Scientist: How does a binder cover exposed methionine, valine and tryptophan side chains while also satisfying the lysines beside them? That is the problem this site on a Chitinophaga FHA domain-containing protein poses for a nanobody.

The target is: MEKIATPIGIRLTNKVTNRYFELKFFNAAHFGREKMGKSIFNDNSISRNHCMIKLIKDDYWVVDVGSTYGTFVEVDGEDIACTSLVQLQNGGTLKLATIPFLVEYIY

The starting nanobody is: QVQLQESGGGLVQAGGSLRLSCVASGRLSGISFTVWFRQAPGKERKFVAAIDEEFIVYAESVKGRFTISRDNAKNTVHLQMNSLKPEDTAVYYCHSSDDDSGDEYWGKGTQVTVSS

Computed backbone of the complex, before any changes:
Amino acid sequence: MEKIATPIGIRLTNKVTNRYFELKFFNAAHFGREKMGKSIFNDNSISRNHCMIKLIKDDYWVVDVGSTYGTFVEVDGEDIACTSLVQLQNGGTLKLATIPFLVEYIY
Amino acid sequence: QVQLQESGGGLVQAGGSLRLSCVASGRLSGISFTVWFRQAPGKERKFVAAIDEEFIVYAESVKGRFTISRDNAKNTVHLQMNSLKPEDTAVYYCHSSDDDSGDEYWGKGTQVTVSS
């Protein structure tokens, strides 16, 4: 086995504070204030259960699960609301409410 | 080819119940993740509930009222909707994905109308 093509988790780095959260998970996980901890946020705008991230094939996808202020993925400088499943790019930006996170796949 | 078909929608009084079904047919290996979405007229489609082998998730607005379940023998996912409110009025869609291929499948939707 020379190369791992399927990720085993996600690292989210707050792009303003540079604090980060990592989670290794099989298949799917909730993300939000409950799991990630308050210390990586600027305020309480992030819901306890804000979004779900799901592995499909080799990529992560995100959907908002009823957060107060929404979940967004930035594509080409524009925010795409995650009202359906939206693909997370490795190296891309996920916004929980207005808080931007660098997305990194863990292998 | 996998096809999804919703059923069980209809007209019901506020406080009533409906049970939606999403039946998958065709070649079904790898389908484990199923999501219910709903879309009210003039509004964006919104998440309702999801089920996976390890995981059940509800939108906050439906917690305690809706229950998602799976019958693997019949390749069917159910959404039991209790204590219905007029705000639950929408077309309900099921969506599934194949974890191995990445293929996505959508049903055509079933109308739920809750009268006050």

Colleague: All structures and binding effects here come from computed predictions, not laboratory measurements. Numbering is sequential along each chain, not an antibody scheme. Each step makes replacements in the incumbent, the best binder so far.

Scientist: In CDR3, Asp98 grazes target Ile56, while Asp99 has a salt bridge to target Lys54 and a backbone hydrogen bond to Lys57. Does Asp98→Glu + Asp99→Ala leave binding intact?

Colleague: No, predicted binding suffers badly, and no reliable pose emerges. Alanine cannot keep the salt bridge, a plausible cause, though either replacement could contribute.

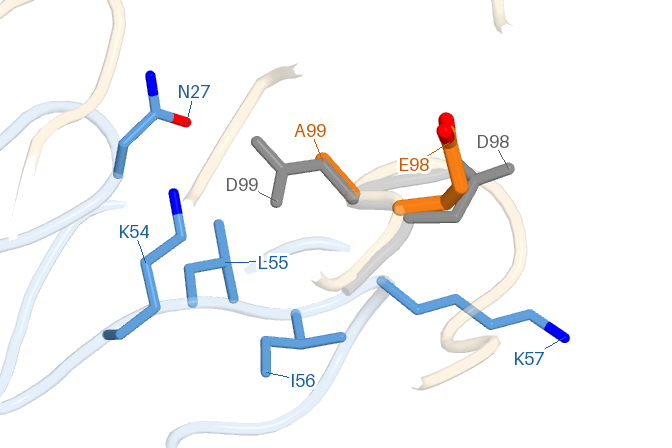
Asp98→Glu + Asp99→Ala near target Lys54, Ile56 and Lys57, with old side chains gray, new ones orange and target residues blue. The close-ups each come from a single predicted structure, whose polar contacts are dashed; the text counts only contacts that most of the models share.

Scientist: Phe33 in CDR1 rests against target Met52 and Lys54. Would skipping Phe33→Leu mean missing a better binder?

Colleague: No, predicted binding declines, and the pose is uncertain. Leucine may fill this space less well in the present setting.

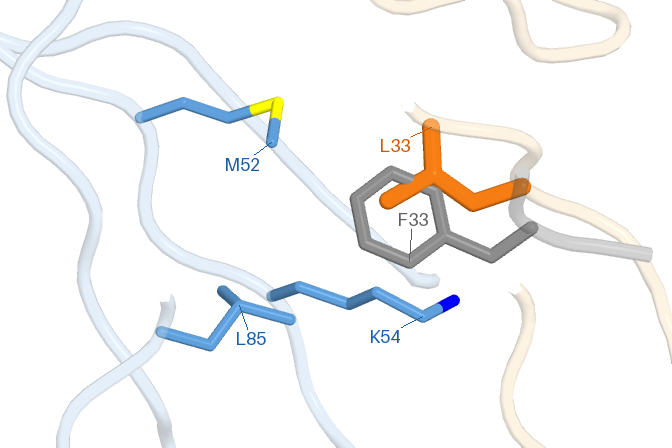
Phe33→Leu near target Met52, Lys54 and Leu85.

Scientist: In CDR2, Asp52 bonds with target Asn27 and Lys54, and Val57 meets target His30, Met52 and Val65. How would Asp52→Gln + Val57→Pro compare?

Colleague: Much lower predicted affinity, without a dependable pose. Glutamine gives up the charge, and proline may distort the backbone.

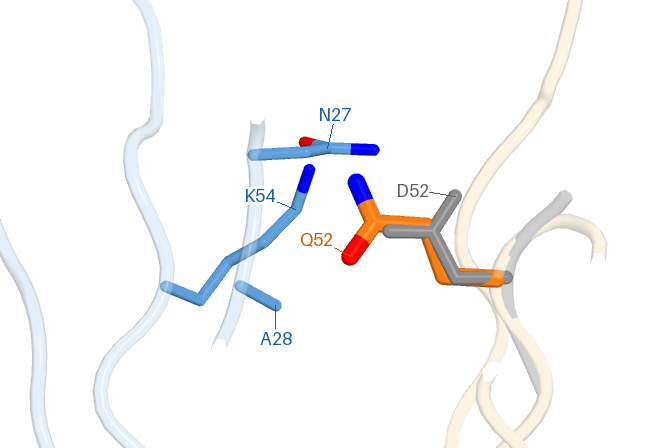
Asp52→Gln, overlaid on the earlier pose, near target Asn27, Ala28 and Lys54.

Scientist: Glu104 in CDR3 only brushes target Trp61. What is the effect of Glu104→Gln?

Colleague: Predicted affinity rises sharply, making this the incumbent. Gln104 settles against target Trp61, and binder Ser97 against target Ile56. A neutral amide probably costs less to strip of water beside that ring than a carboxylate.

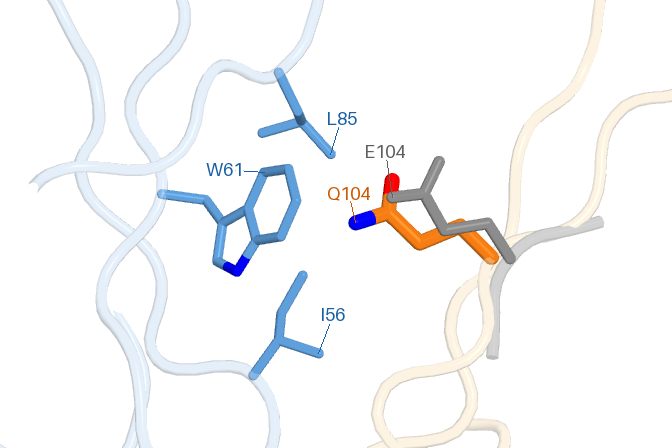
Glu104→Gln near target Ile56, Trp61 and Leu85.

Scientist: Phe55 in CDR2 covers target Ala28 and Met52, and Ser101 in CDR3 skims target Lys57. Is Phe55→Val + Ser101→Gly a gain or a loss?

Colleague: A large predicted loss. Val55 keeps only Met52, and Gly101 has no stable partner. Despite new contacts elsewhere, the framework loses some with target Val63, Thr83 and Ser84. Valine may be too short, or glycine too flexible.

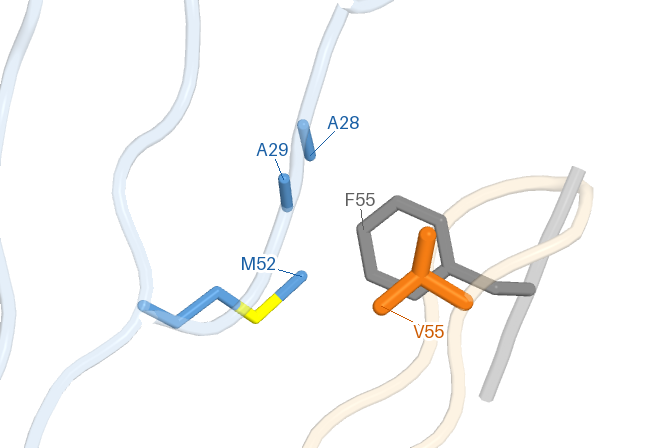
Phe55→Val near target Ala28, Ala29 and Met52.

Scientist: Binder Phe33, Ser97 and Asp99 engage the target's Met52-to-Lys57 stretch, which Asp100 grazes. Does binding survive Phe33→Tyr + Ser97→Thr + Asp99→Gln + Asp100→Leu?

Colleague: It is predicted to weaken greatly, with no trustworthy pose. Removing two acids near lysines may hurt, but no single cause is separable.

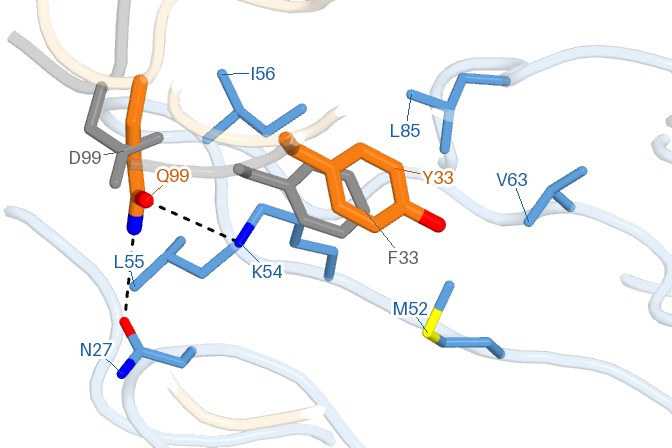
Phe33→Tyr + Asp99→Gln near target Met52, Lys54 and Ile56.

Scientist: Ala50 in CDR2 brushes target Met52, and Val57 leans on target His30 and Met52. Would I miss an improvement by dropping Ala50→Gly + Val57→Tyr?

Colleague: No, modelled binding falls steeply. Tyr57 keeps both partners, but Gly50 has none, and binder Phe55 loses target Ala28 and Met52. Tyrosine's bulk may displace that neighbor.

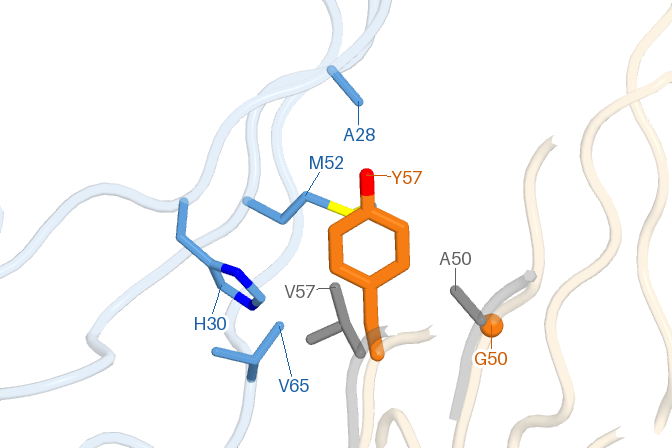
Ala50→Gly + Val57→Tyr near target Ala28, His30 and Met52.

Scientist: Imagine Phe33→Tyr + Ser97→Trp, changing the residues over target Met52, Lys54 and Ile56. How does affinity compare?

Colleague: It is predicted to be far lower, with the placement unresolved. Both side chains grow, so crowding is plausible.

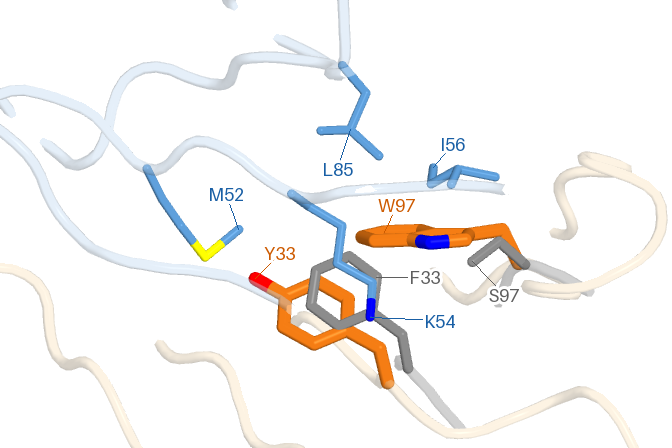
Phe33→Tyr + Ser97→Trp near target Met52, Lys54 and Ile56.

Scientist: Ser97 sits against target Ile56. What does Ser97→Ala do alone?

Colleague: Computed affinity decreases. Ala97 only skims target Ile56 and Leu85, and framework contacts with target Val63 and Ser84 are lost as others form, suggesting a shifted fit.

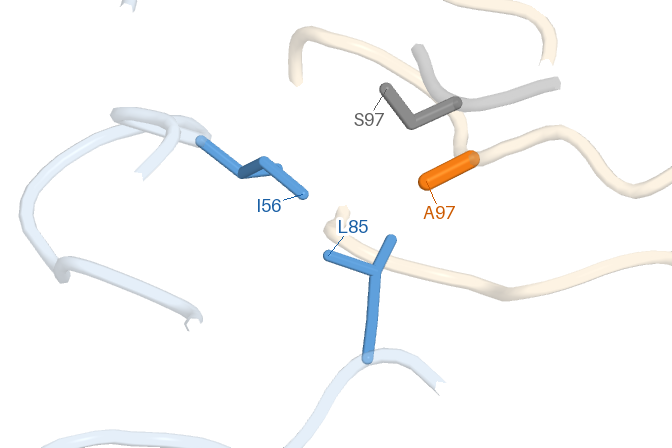
Ser97→Ala near target Ile56 and Leu85.

Scientist: Phe33 touches target Met52 and the positively charged Lys54. Is Phe33→Asp a gain or a loss?

Colleague: A heavy predicted loss. Asp33 forms a salt bridge to Lys54, but binder Asp99 loses its own. Apparently nonpolar packing is sacrificed merely to swap bridges.

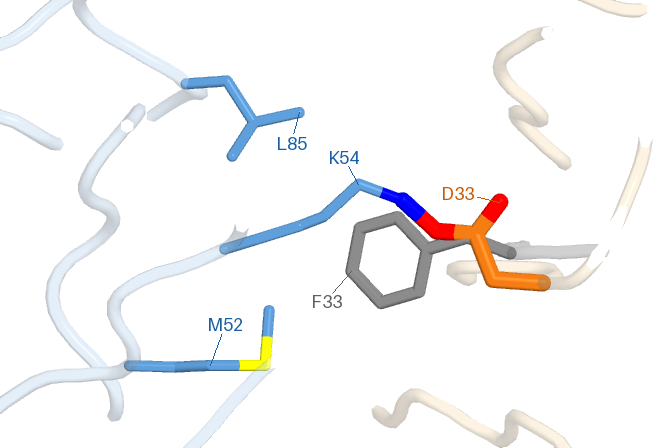
Phe33→Asp near target Met52, Lys54 and Leu85.

Scientist: Ser32 in CDR1 has no lasting target contact, while Ser97 meets target Ile56. Does Ser32→Thr + Ser97→Ala preserve binding?

Colleague: Yes, predicted binding improves, and the pair joins the incumbent. Ala97 holds Ile56 and binder Phe33 gains target Leu85, though binder Asp52 loses its hydrogen bond to target Asn27. Since Ala97 alone hurts, Thr32 makes the difference here. It has no steady partner, so it may act by shaping the loop.

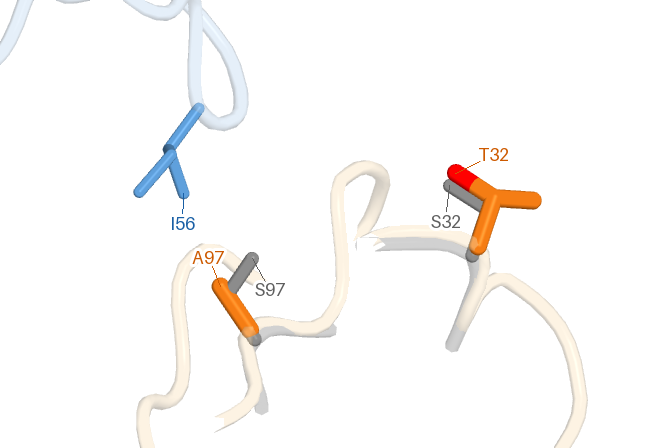
Ser32→Thr + Ser97→Ala with target Ile56.

Scientist: Glu53 grazes target Phe26 and Asn27, and Gly102 target Ile56 and Lys57. Phe55 covers target Ala28, Ala29 and Met52, and Gln104 target Trp61. Is Glu53→Asp + Phe55→Val + Gly102→Asn + Gln104→Glu worth keeping?

Colleague: No, expected binding is far weaker, with no convincing pose. Shrinking position 55 and recharging 104 are both suspects.

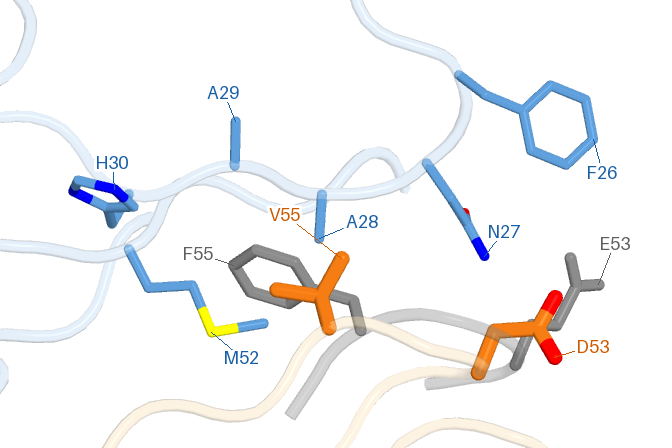
Glu53→Asp + Phe55→Val near target Phe26, Asn27, Ala28 and Met52.

Scientist: Suppose only Gln104→Glu changes, at the contact with target Trp61. How does that compare?

Colleague: Much lower predicted affinity. Glu104 hardly reaches the ring. The side chains are nearly the same shape, which points to charge.

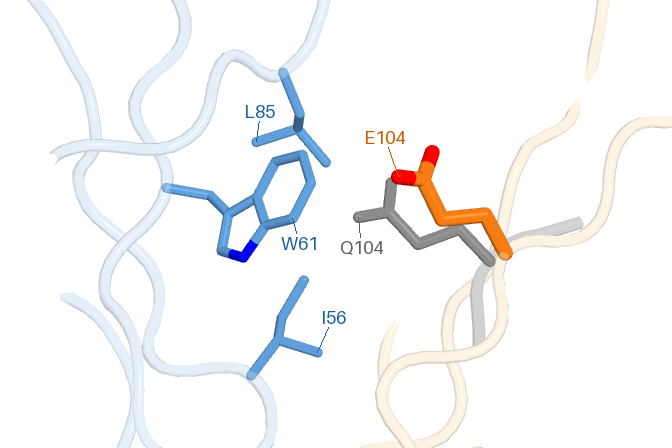
Gln104→Glu near target Ile56, Trp61 and Leu85.

Scientist: Asp52 touches target Asn27 and pairs with target Lys54. How do you assess Asp52→Ile?

Colleague: Modelled affinity decreases. Ile52 lies against target Met52 and Lys54, and hydrogen bonds appear elsewhere, but binder Phe33 and Ala50 lose Met52. The gains apparently cannot repay the lost salt bridge and packing.

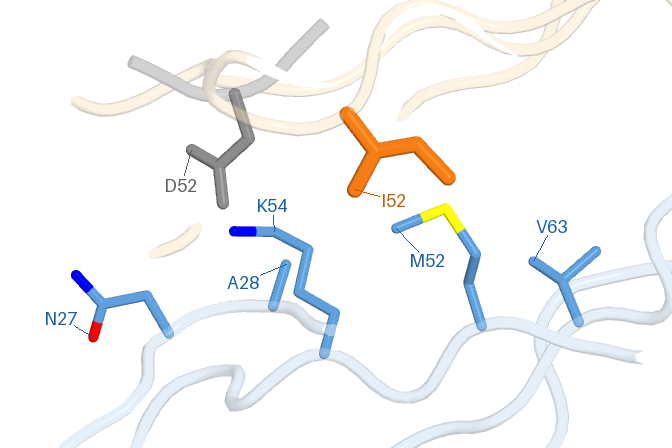
Asp52→Ile near target Asn27, Met52 and Lys54.

Scientist: Asp52 pairs with target Lys54, Ala59 skims target Val65, and Ser101 and Gly102 brush target Lys57. Gain or loss for Asp52→Lys + Ala59→Asp + Ser101→Asp + Gly102→Leu?

Colleague: A large predicted loss, leaving no credible pose. Binder Lys52 might repel target Lys54, though the other replacements may matter too.

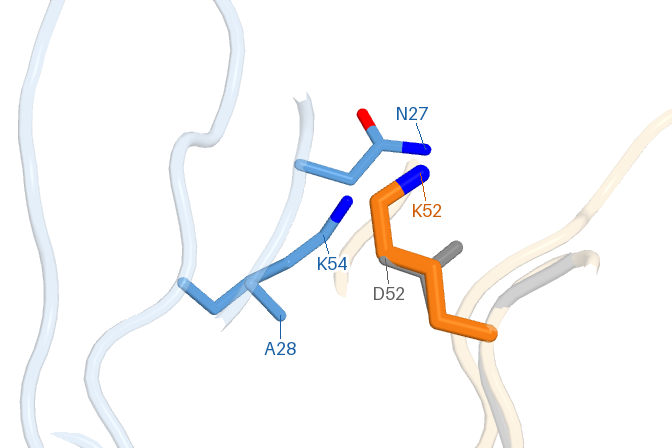
Asp52→Lys, overlaid on the earlier pose, near target Asn27, Ala28 and Lys54.

Scientist: Asp100 just reaches target Lys57. Does Asp100→Tyr leave binding intact?

Colleague: Yes, predicted binding is essentially unchanged, and the incumbent stays. Tyr100 makes the same glancing contact, suggesting a peripheral position.

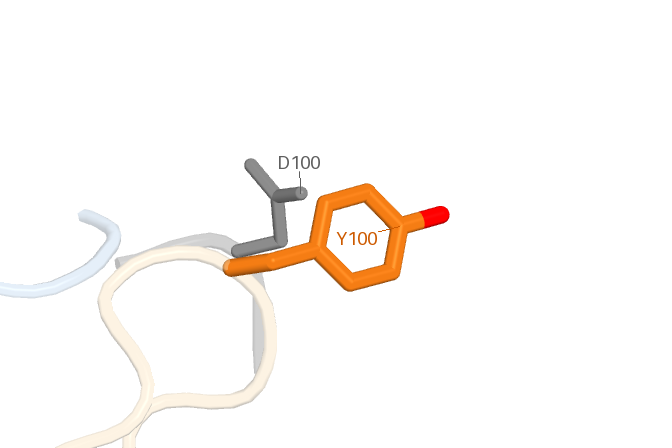
Asp100→Tyr, with no target residue near enough to draw.

Scientist: Leu28 in CDR1 lacks a steady partner, and Asp100 grazes target Lys57. Phe33 meets target Met52, Lys54 and Leu85, and Phe55 target Ala28, Ala29 and Met52. Would dropping Leu28→Thr + Phe33→Leu + Phe55→Leu + Asp100→Tyr mean missing a better binder?

Colleague: Yes, it is predicted to bind better and becomes the incumbent. The new leucines keep those partners except Leu85, while Thr28 and Tyr100 stay peripheral. Binder Thr32 gains a hydrogen bond to target Lys54, and binder Asp52 and Val57 pick up target Ala28 and His30, respectively. Leu33 alone hurts the starting design, so its value seems to depend on context, and no single replacement earns the credit.

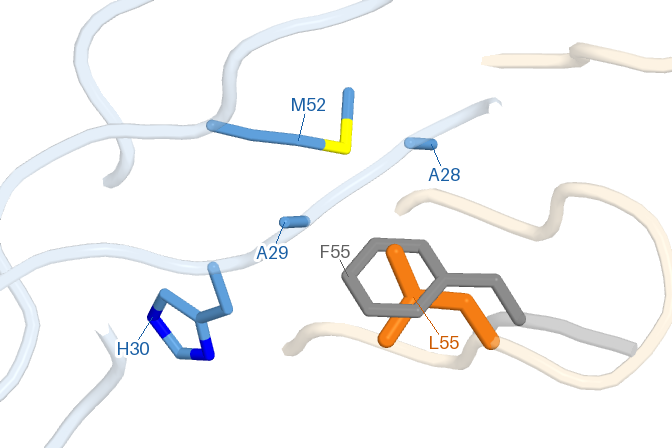
Phe55→Leu near target Ala28, Ala29, His30 and Met52.

Scientist: Leu55 covers target Ala28, Ala29 and Met52, Tyr100 and Ser101 skim target Lys57, and Gln104 meets target Trp61. How would Leu55→Phe + Tyr100→Asp + Ser101→Thr + Gln104→Glu compare?

Colleague: Far lower computed affinity. Those contacts persist and Phe55 adds target His30, but binder Ala50, Asp52 and Ala97 each lose packing. Charge beside Trp61 is a likely contributor, given its effect alone.

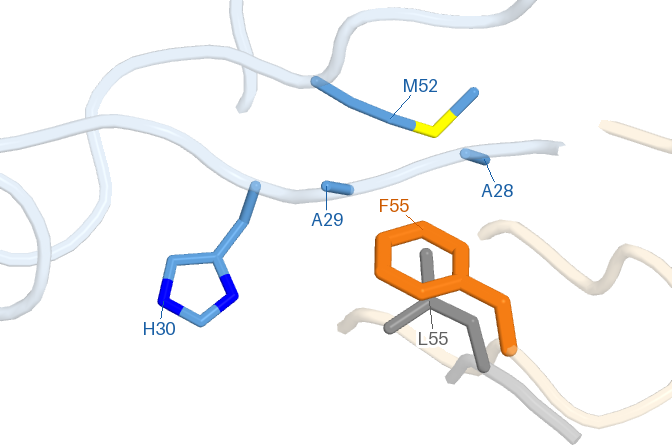
Leu55→Phe near target Ala28, Ala29, His30 and Met52.

Scientist: Which design comes out best?

Colleague: The one carrying Leu28→Thr + Ser32→Thr + Phe33→Leu + Phe55→Leu + Ser97→Ala + Asp100→Tyr + Glu104→Gln. Its interface is confidently modelled, and its predicted binding is far better than the start's.

Its sequence is: QVQLQESGGGLVQAGGSLRLSCVASGRTSGITLTVWFRQAPGKERKFVAAIDEELIVYAESVKGRFTISRDNAKNTVHLQMNSLKPEDTAVYYCHSADDYSGDQYWGKGTQVTVSS

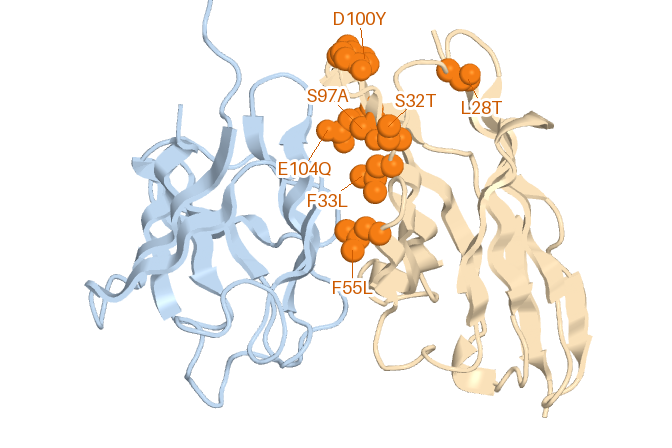
The final complex, with the target pale blue, the binder pale orange and side chains that differ from the start as orange spheres.

Scientist: So what does this target want from a binder?

Colleague: The predictions most clearly favor neutral Gln104 against target Trp61. They also favor surrounding target Lys54 with the binder's Asp52, Asp99 and Thr32, although Asp99 is never changed alone. Around target Met52, they favor nonpolar side chains at binder positions 33, 50, 55 and 57, with leucine or phenylalanine at 33 and 55 depending on context. Framework Phe37 and Phe47, never varied, cover target Val63, and a small residue at binder 97 meets target Ile56, with alanine favored only alongside Thr32.

They argue against an acid at binder 33 or 104 and against giving up Asp52. More tentatively, since these come only in combinations, they disfavor valine at 55, tyrosine at 33, proline at 57, and bulky rings at 57 or 97.